# Side-chain replacements in an antibody Fv directed at a PTS EIIA domain

A helical tryptophan, flanked by small hydrophobic residues and charged side chains, is the landmark of this site on the PTS EIIA type-2 domain of Escherichia coli multiphosphoryl transfer protein 2.

Target sequence: PLVTAECITLESDWRSKEEVLKGMTDNLLLAGRCRYPRKLEADLWAREAVFSTGLGFSFAIPHSKSEHIEQSTISVARLQAPVRWGDDEAQFIIMLTLNKHAAGDQHMRIFSRLARRIMHEEFRNALVNAASADAIASLLQHE

Starting Fv: VH: QVQLVQSGAEVKKPGASVKVSCKAFGYTFTDHAMHWVRQAPGQGLEWVGWISPNGRYSNYAQKFQGRVTMTRDTSISTAYMELSRLRSDDTAVYYCARDGSPLSGNQIWGQGTMVTVSS VL: DIQMTQSPSSVSASVGDRVTIACRASESIYNFLNWYQQRPGKAPQLLIYAASNLKSGVPSRFSGSGSGTDFTLTINSLQPEDFATYYCQQALELPLTFGGGTKLEIK

Backbone model:
Amino acid sequence: PLVTAECITLESDWRSKEEVLKGMTDNLLLAGRCRYPRKLEADLWAREAVFSTGLGFSFAIPHSKSEHIEQSTISVARLQAPVRWGDDEAQFIIMLTLNKHAAGDQHMRIFSRLARRIMHEEFRNALVNAASADAIASLLQHE
Amino acid sequence: QVQLVQSGAEVKKPGASVKVSCKAFGYTFTDHAMHWVRQAPGQGLEWVGWISPNGRYSNYAQKFQGRVTMTRDTSISTAYMELSRLRSDDTAVYYCARDGSPLSGNQIWGQGTMVTVSS
Amino acid sequence: DIQMTQSPSSVSASVGDRVTIACRASESIYNFLNWYQQRPGKAPQLLIYAASNLKSGVPSRFSGSGSGTDFTLTINSLQPEDFATYYCQQALELPLTFGGGTKLEIK
Repeated sequence: PLVTAECITLESDWRSKEEVLKGMTDNLLLAGRCRYPRKLEADLWAREAVFSTGLGFSFAIPHSKSEHIEQSTISVARLQAPVRWGDDEAQFIIMLTLNKHAAGDQHMRIFSRLARRIMHEEFRNALVNAASADAIASLLQHE
Repeated sequence: QVQLVQSGAEVKKPGASVKVSCKAFGYTFTDHAMHWVRQAPGQGLEWVGWISPNGRYSNYAQKFQGRVTMTRDTSISTAYMELSRLRSDDTAVYYCARDGSPLSGNQIWGQGTMVTVSS
Repeated sequence: DIQMTQSPSSVSASVGDRVTIACRASESIYNFLNWYQQRPGKAPQLLIYAASNLKSGVPSRFSGSGSGTDFTLTINSLQPEDFATYYCQQALELPLTFGGGTKLEIK
């Protein structure tokens, strides 16, 4: 499955974009979905360099189509405090890492749909106020 | 005001190296990546490479691999591009460019640095 | 690498004309396409991002359209200050790649 509770971190105390990306890729290693988290992190930074992934509303969707993710995954971090994300801030991070060989145009379909859903206040509120990792996973299940 | 200010024009001989600087003003330097793009006289735009906001990651276009190094000094908000073993076809204007945002489109370009390589 | 093919390489037009510039990507780049204007002796300036969004301050006579592999920049009611070279650029992945440019000459 794309979404698993093992890759959802609530009330994270990460204090920077760097800590967020490092920690979320480390979680993918721990979940058995990535063997080389620093290589996956490099792919995420390369994607950020094309344009920042901050969406406004304190949300960001860092993403990459990478050969270093074994199984395509949507990861989540809900931070205790917002962090800088390019010209924006982000407190709710949804990281999309898709296996390069399986992706086709899947990653853009998922990214576009997720970005559109985040534009709706009721969806944002549901994510921000979710009581558990399983609740967040359920909200994201249609990705 | 947000801007990128580059070092002045350089004239070099083949085989030499050049190091171009790009100083950032008006934004938090460590929030953004820096790209380098060049343009030979009368030609189009060509991406040279990039360096991540924290300086830990960089990639260079294949044709520059092994000849270019990109660095940054966060204490003075300055990015650098060094190109070695210069050839006459490296003659170009070299631009630094900060990444932008899909929400705002706030890409920022430096004014360009002319590097002329002639014997 | 994603190749960007831009046409025409140059165009001559009169003030008031409608000008259309085409850009084609070698593979789908969805809507991750930027358009730049470059006046002689100046750095490129972003006009349009994400295929169709005008950067703040860009006149409404500029518009962008397309998705996937085929994109178009349109200038309605051409003005004398629009004399410049225009570039498309894919913003999907590194290495960043640009179209070859279209030089717009005003008759």

All structures and outcomes here are computed predictions, with no measurements behind them. Numbering runs sequentially along each chain, not by an antibody scheme. Binder residues are marked heavy or light, and unmarked numbered residues belong to the target. Each mutant is built on the working design, the best so far, and compared with it.

1. Light Y30S, modelled against the target, shows essentially no change in affinity. The CDR-L1 tyrosine rests against Asp105 and Met108, whereas serine only grazes Met108. The ring appears dispensable, but the replacement is not adopted.

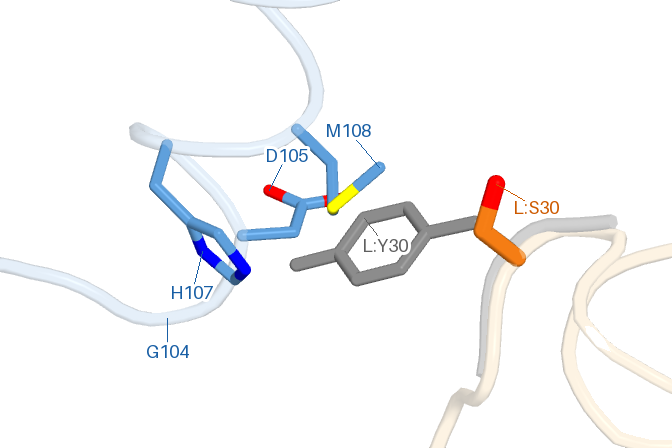
Light Y30S near Asp105 and Met108, with the old side chain gray, the new one orange and target residues blue. Dashes in these pictures mark polar contacts in a single prediction; the text goes by what most predictions agree on, which may be fewer bonds.

2. Grafting heavy S104M + light A91V onto the working design greatly loosens its predicted grip. The serine has no stable contact, and the alanine just reaches Arg47, Val50 and Phe51. The mutant yields no reliable pose; valine may crowd the interface, but either replacement could be responsible.

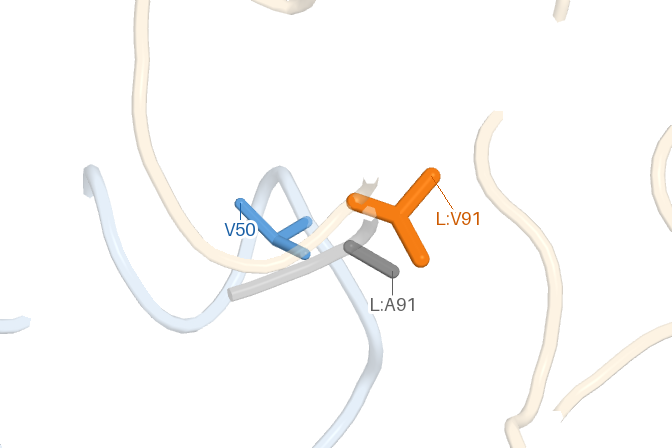
Light A91V beside target Val50.

3. With heavy D31G, predicted binding deteriorates sharply. The CDR-H1 aspartate lies against Arg84 and Gly86 and forms a salt bridge with the arginine. The mutant cannot be placed with confidence, perhaps because glycine removes side-chain packing and makes the loop more flexible.

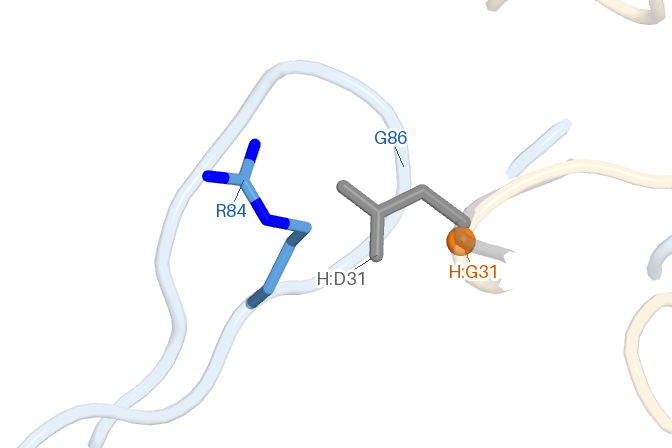
Heavy D31G with target Arg84 and Gly86.

4. The heavy N54Y + Y57L mutant, modelled with the target, is seemingly a far weaker binder. In CDR-H2, the asparagine hydrogen-bonds to Glu18, while the original tyrosine bonds to Glu41 and covers Ala42 and Trp45. No dependable complex emerges, and the effects of enlarging one residue and shrinking the other cannot be separated.

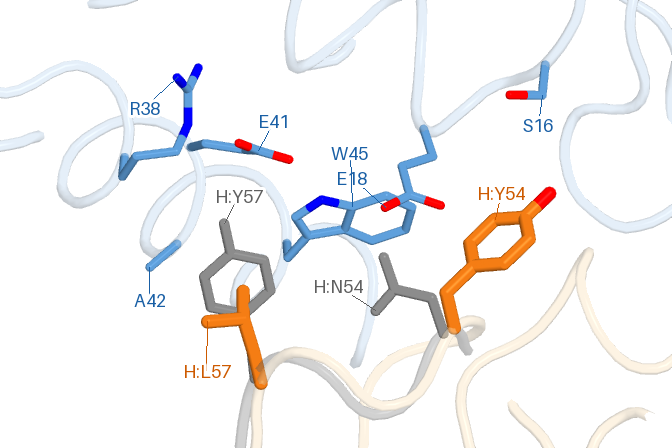
Heavy N54Y + Y57L among target Glu18, Glu41, Ala42 and Trp45.

5. Relative to the working design, light Y30K is predicted to strongly disfavor complex formation. The tyrosine meets Asp105 and Met108, but the lysine mutant has no convincing pose. Since serine is tolerated, the likelier cause is added positive charge near Arg109 rather than loss of the ring.

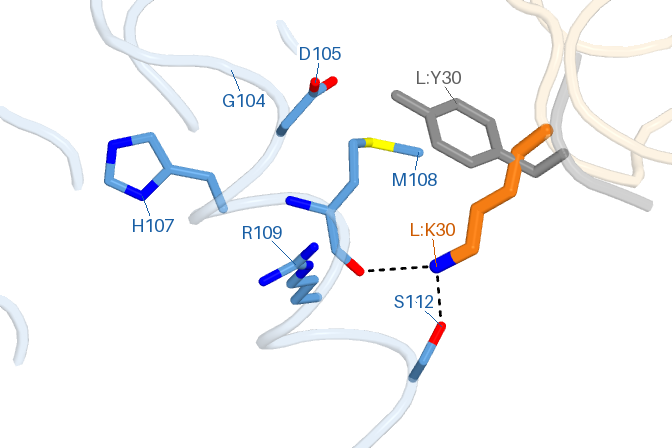
Light Y30K near target Asp105, Met108 and Arg109.

6. Heavy P102I is computed to bind more strongly and becomes the working design. The CDR-H3 proline contacts Phe51 and Ser52, and isoleucine stays against Phe51. A branched hydrophobic side chain may suit this aromatic surface better, or removing proline may let the backbone adjust.

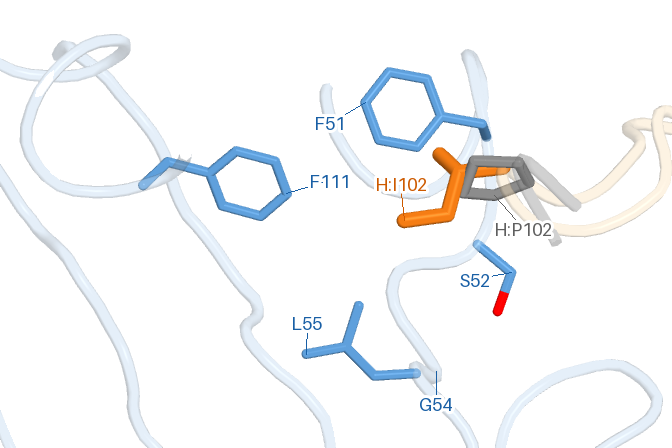
Heavy P102I with target Phe51, Ser52, Leu55 and Phe111.

7. Heavy D99E brings a predicted gain in affinity and is carried forward. Aspartate in this CDR-H3 position scarcely reaches Glu48 and Ala49, whereas glutamate settles against Ala49. The extra methylene plausibly supplies the necessary reach without altering charge.

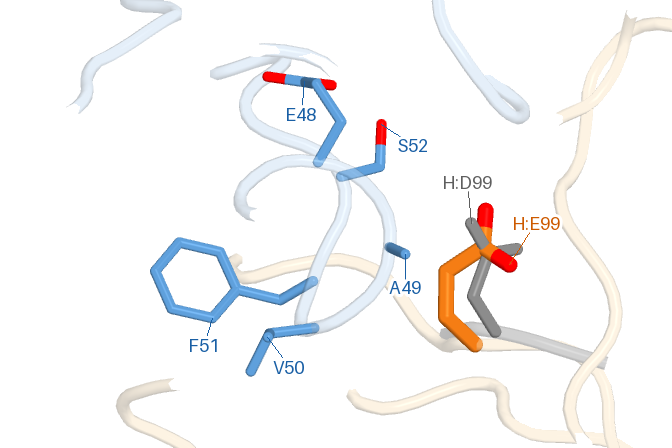
Heavy D99E beside target Glu48, Ala49 and Val50.

8. Introducing heavy E99Q + light L96M is expected to loosen the grip severely. The glutamate and the CDR-L3 leucine cover neighboring helix residues, Ala49 and Val50 respectively. With no trustworthy pose for the mutant, lost charge cannot be distinguished from altered hydrophobic shape as the cause.

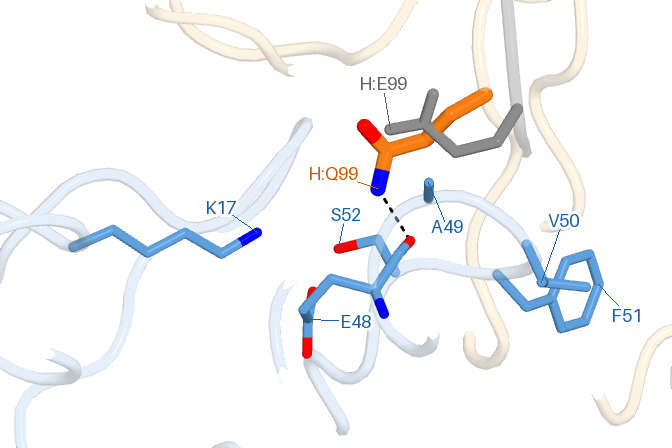
Heavy E99Q near target Glu48, Ala49 and Val50.

9. With heavy H32Y + R56D, modelled binding deteriorates greatly. Tyrosine preserves the histidine's contacts with Gly86 and Asp87 and adds a hydrogen bond to the Gly86 backbone. In CDR-H2, however, aspartate puts a negative charge beside Glu18, where arginine forms a salt bridge. Repulsion is the more plausible cause, although it is not tested alone.

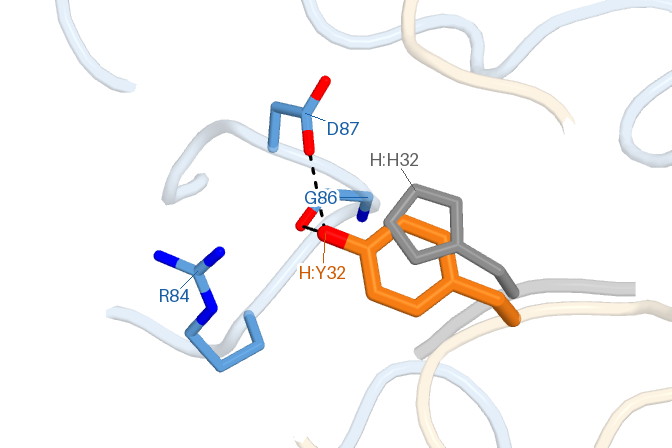
Heavy H32Y with target Arg84, Gly86 and Asp87.

10. The heavy N106H mutant appears in the model to be a weaker binder. The CDR-H3 asparagine hydrogen-bonds to Asp87, which histidine only brushes. The bulkier ring presumably cannot present a donor where the amide does.

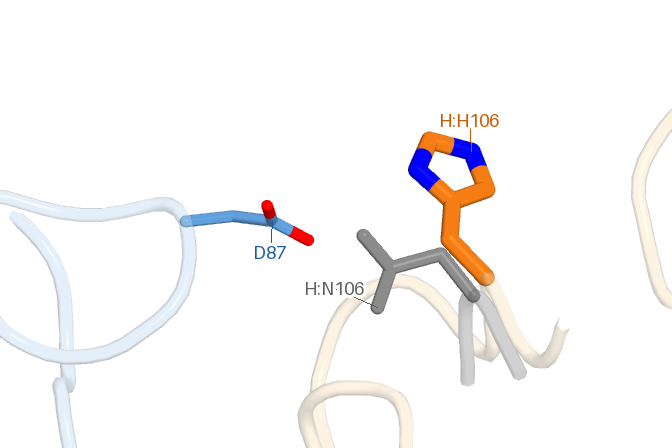
Heavy N106H beside target Asp87.

11. Heavy L103R + light I29L is predicted to favor complex formation slightly, and both replacements are kept. The CDR-H3 arginine retains the leucine's packing against Leu55 and adds a salt bridge to Asp88. Light residue 29 has no persistent contact in either form, so the bridge is a likely but unproven source of the gain.

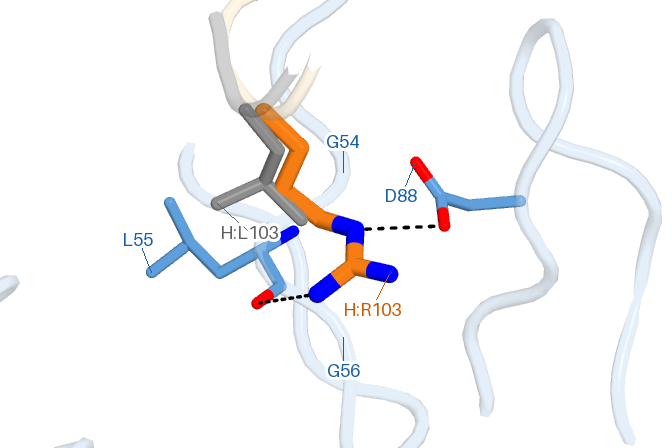
Heavy L103R with target Leu55 and Asp88.

12. Light L92H is computed to be about equivalent to the working design and is set aside. Both CDR-L3 residues lie against Met108, although the mutant lacks the hydrogen bond from this position's backbone to Arg47. That bond seems to contribute little on balance.

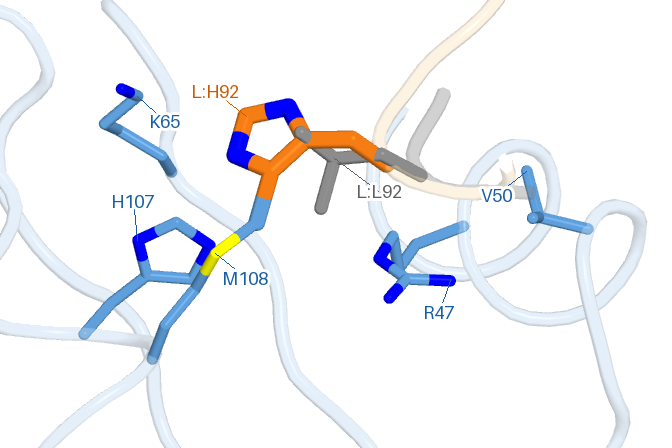
Light L92H near target Arg47 and Met108.

13. Heavy D31N + G100H gives no appreciable change in predicted affinity and is not retained. Asparagine loses the salt bridge but still rests on Arg84 and Gly86, while histidine keeps the glycine's backbone hydrogen bond with Ser52. Packing may therefore matter more than charge at heavy position 31, unless the histidine compensates.

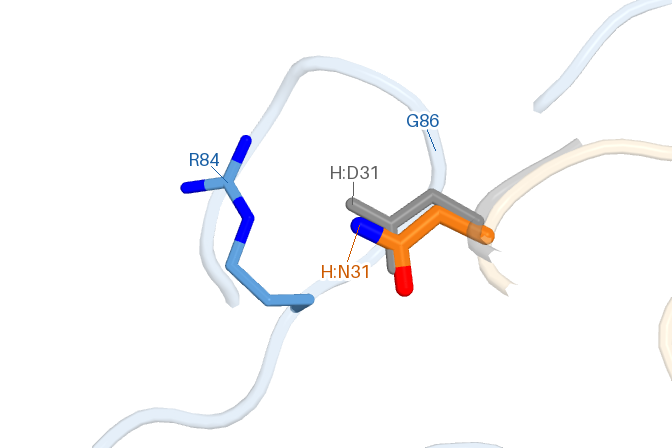
Heavy D31N with target Arg84 and Gly86.

14. Grafting on light Y30D + N31D leaves the modelled grip much the same, and the working design stands. Light Asp30 maintains the tyrosine's contact with Met108 and hydrogen-bonds to Ser112; light residue 31 has no lasting contact before or after. This edge seems to accept negative charge more readily than lysine.

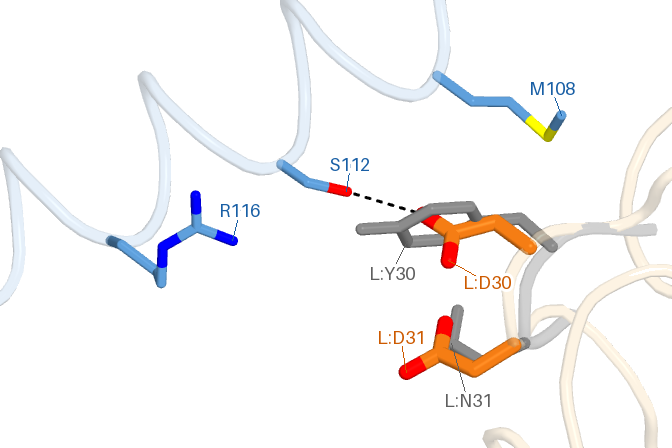
Light Y30D + N31D near target Met108, Ser112 and Arg116.

15. With heavy S104T + Q107V, predicted binding improves, and both replacements join the working design. Neither CDR-H3 position steadily touches the target in either form, and heavy Tyr57 loses its hold on Glu41. The contacts do not explain the gain, though β-branched residues might stabilize the loop.

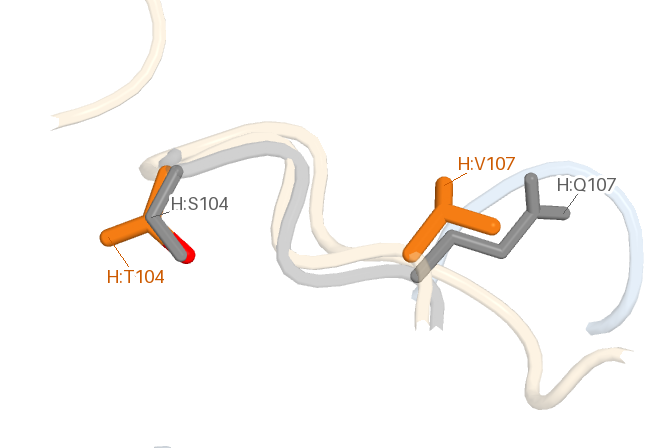
Heavy S104T + Q107V, with no target residue close enough to draw.

16. The heavy E99H mutant, modelled in the complex, is seemingly no different as a binder and is not taken up. Histidine sits against Ala49 as glutamate does, although heavy His32 and heavy Asn106 lose their hydrogen bonds to Asp87. Negative charge thus appears inessential at this position.

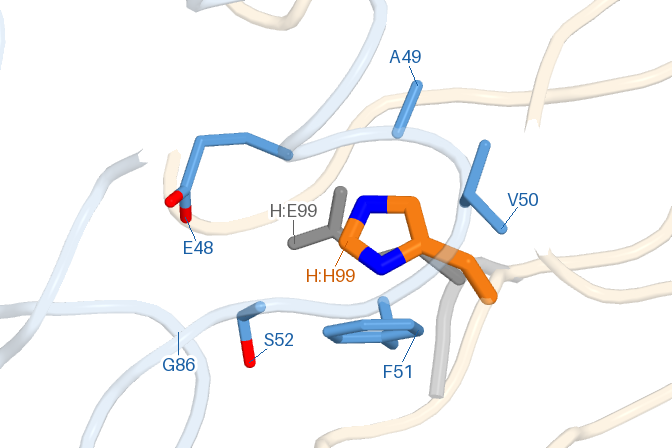
Heavy E99H beside target Glu48, Ala49 and Val50.

17. Heavy D31Q + P53F is expected to disfavor complex formation heavily. Glutamine still touches Arg84 but gives up the salt bridge and the Gly86 contact. Phenylalanine keeps the proline's contact with Trp45 and also meets Glu18. Poorer packing in CDR-H1 or distortion of CDR-H2 could each account for the loss.

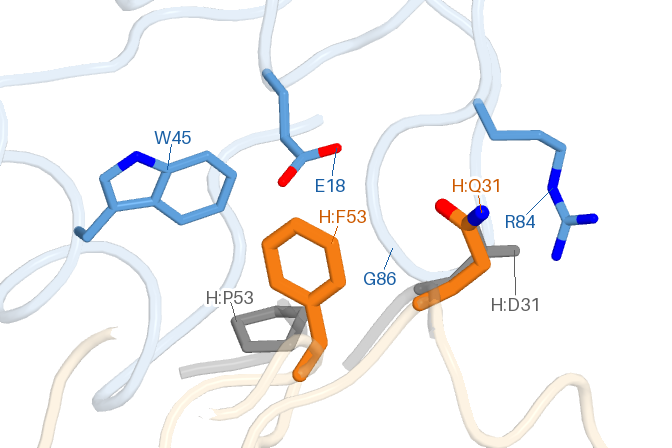
Heavy D31Q + P53F with target Glu18, Trp45, Arg84 and Gly86.

18. Against the working design, heavy E99F is computed to be far weaker. Glutamate fits against Ala49, whereas phenylalanine only skims Ala49 and Val50. Heavy Ile102 also leaves Phe51, and heavy Asn54 loses its bond to Glu18, suggesting that the large apolar ring shifts the wider interface.

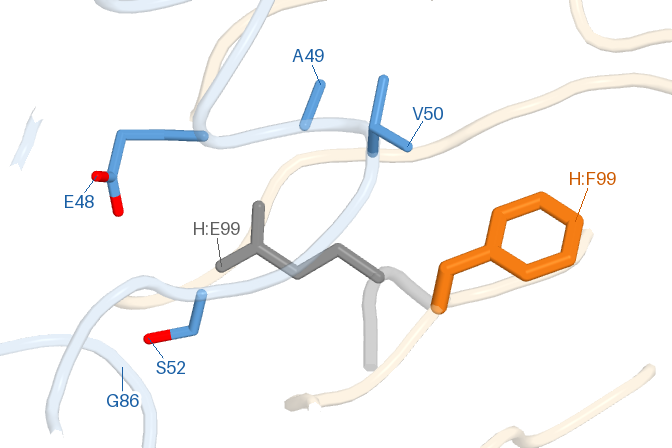
Heavy E99F near target Glu48, Ala49 and Val50.

19. Heavy R98Y produces a loss in predicted affinity. Arginine at the base of CDR-H3 forms a salt bridge with Asp87, which tyrosine hardly contacts. Renewed bonding between heavy Tyr57 and Glu41 apparently does not make up for the missing charge pair.

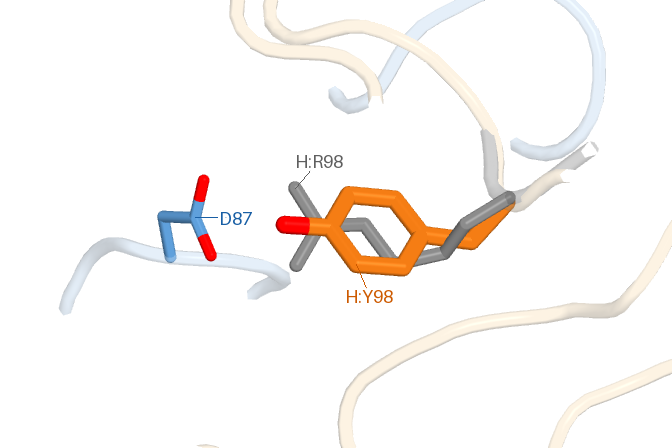
Heavy R98Y beside target Asp87.

The best design overall is mutant 15, which carries heavy D99E + P102I + L103R + S104T + Q107V and light I29L. It is predicted to bind far better than the starting Fv, with a confidently modelled interface.

Final Fv: VH: QVQLVQSGAEVKKPGASVKVSCKAFGYTFTDHAMHWVRQAPGQGLEWVGWISPNGRYSNYAQKFQGRVTMTRDTSISTAYMELSRLRSDDTAVYYCAREGSIRTGNVIWGQGTMVTVSS VL: DIQMTQSPSSVSASVGDRVTIACRASESLYNFLNWYQQRPGKAPQLLIYAASNLKSGVPSRFSGSGSGTDFTLTINSLQPEDFATYYCQQALELPLTFGGGTKLEIK

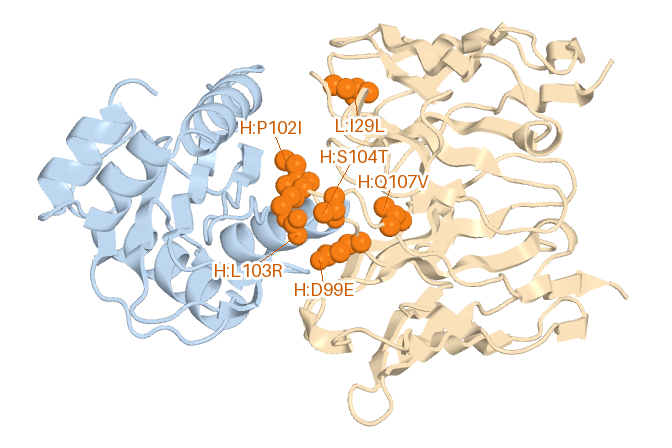
The final complex, with the target pale blue, the binder pale orange and side chains that differ from the start as orange spheres.

The predictions favor a closely fitted, largely hydrophobic center. Heavy Trp50, heavy Pro53 and heavy Tyr57 surround Trp45, light Leu94 and light Leu96 cover Val50, and heavy Ile102 and light Phe32 meet Phe51 and Phe111. Heavy position 99 is best served by a polar side chain that reaches Ala49, such as glutamate or histidine. Heavy Thr104 and heavy Val107 help as a pair without steady contact.

Around this center, the models favor complementary polar groups: heavy Arg98 and heavy Asn106 at Asp87 and, less certainly, heavy Arg56 at Glu18 and heavy Arg103 at Asp88. Heavy position 31 suits aspartate, or perhaps asparagine, against Arg84 and Gly86, while light position 30 accepts several side chains. The predictions argue against lysine at light 30, glycine at heavy 31, phenylalanine at heavy 99 and, probably, an acidic residue facing Glu18.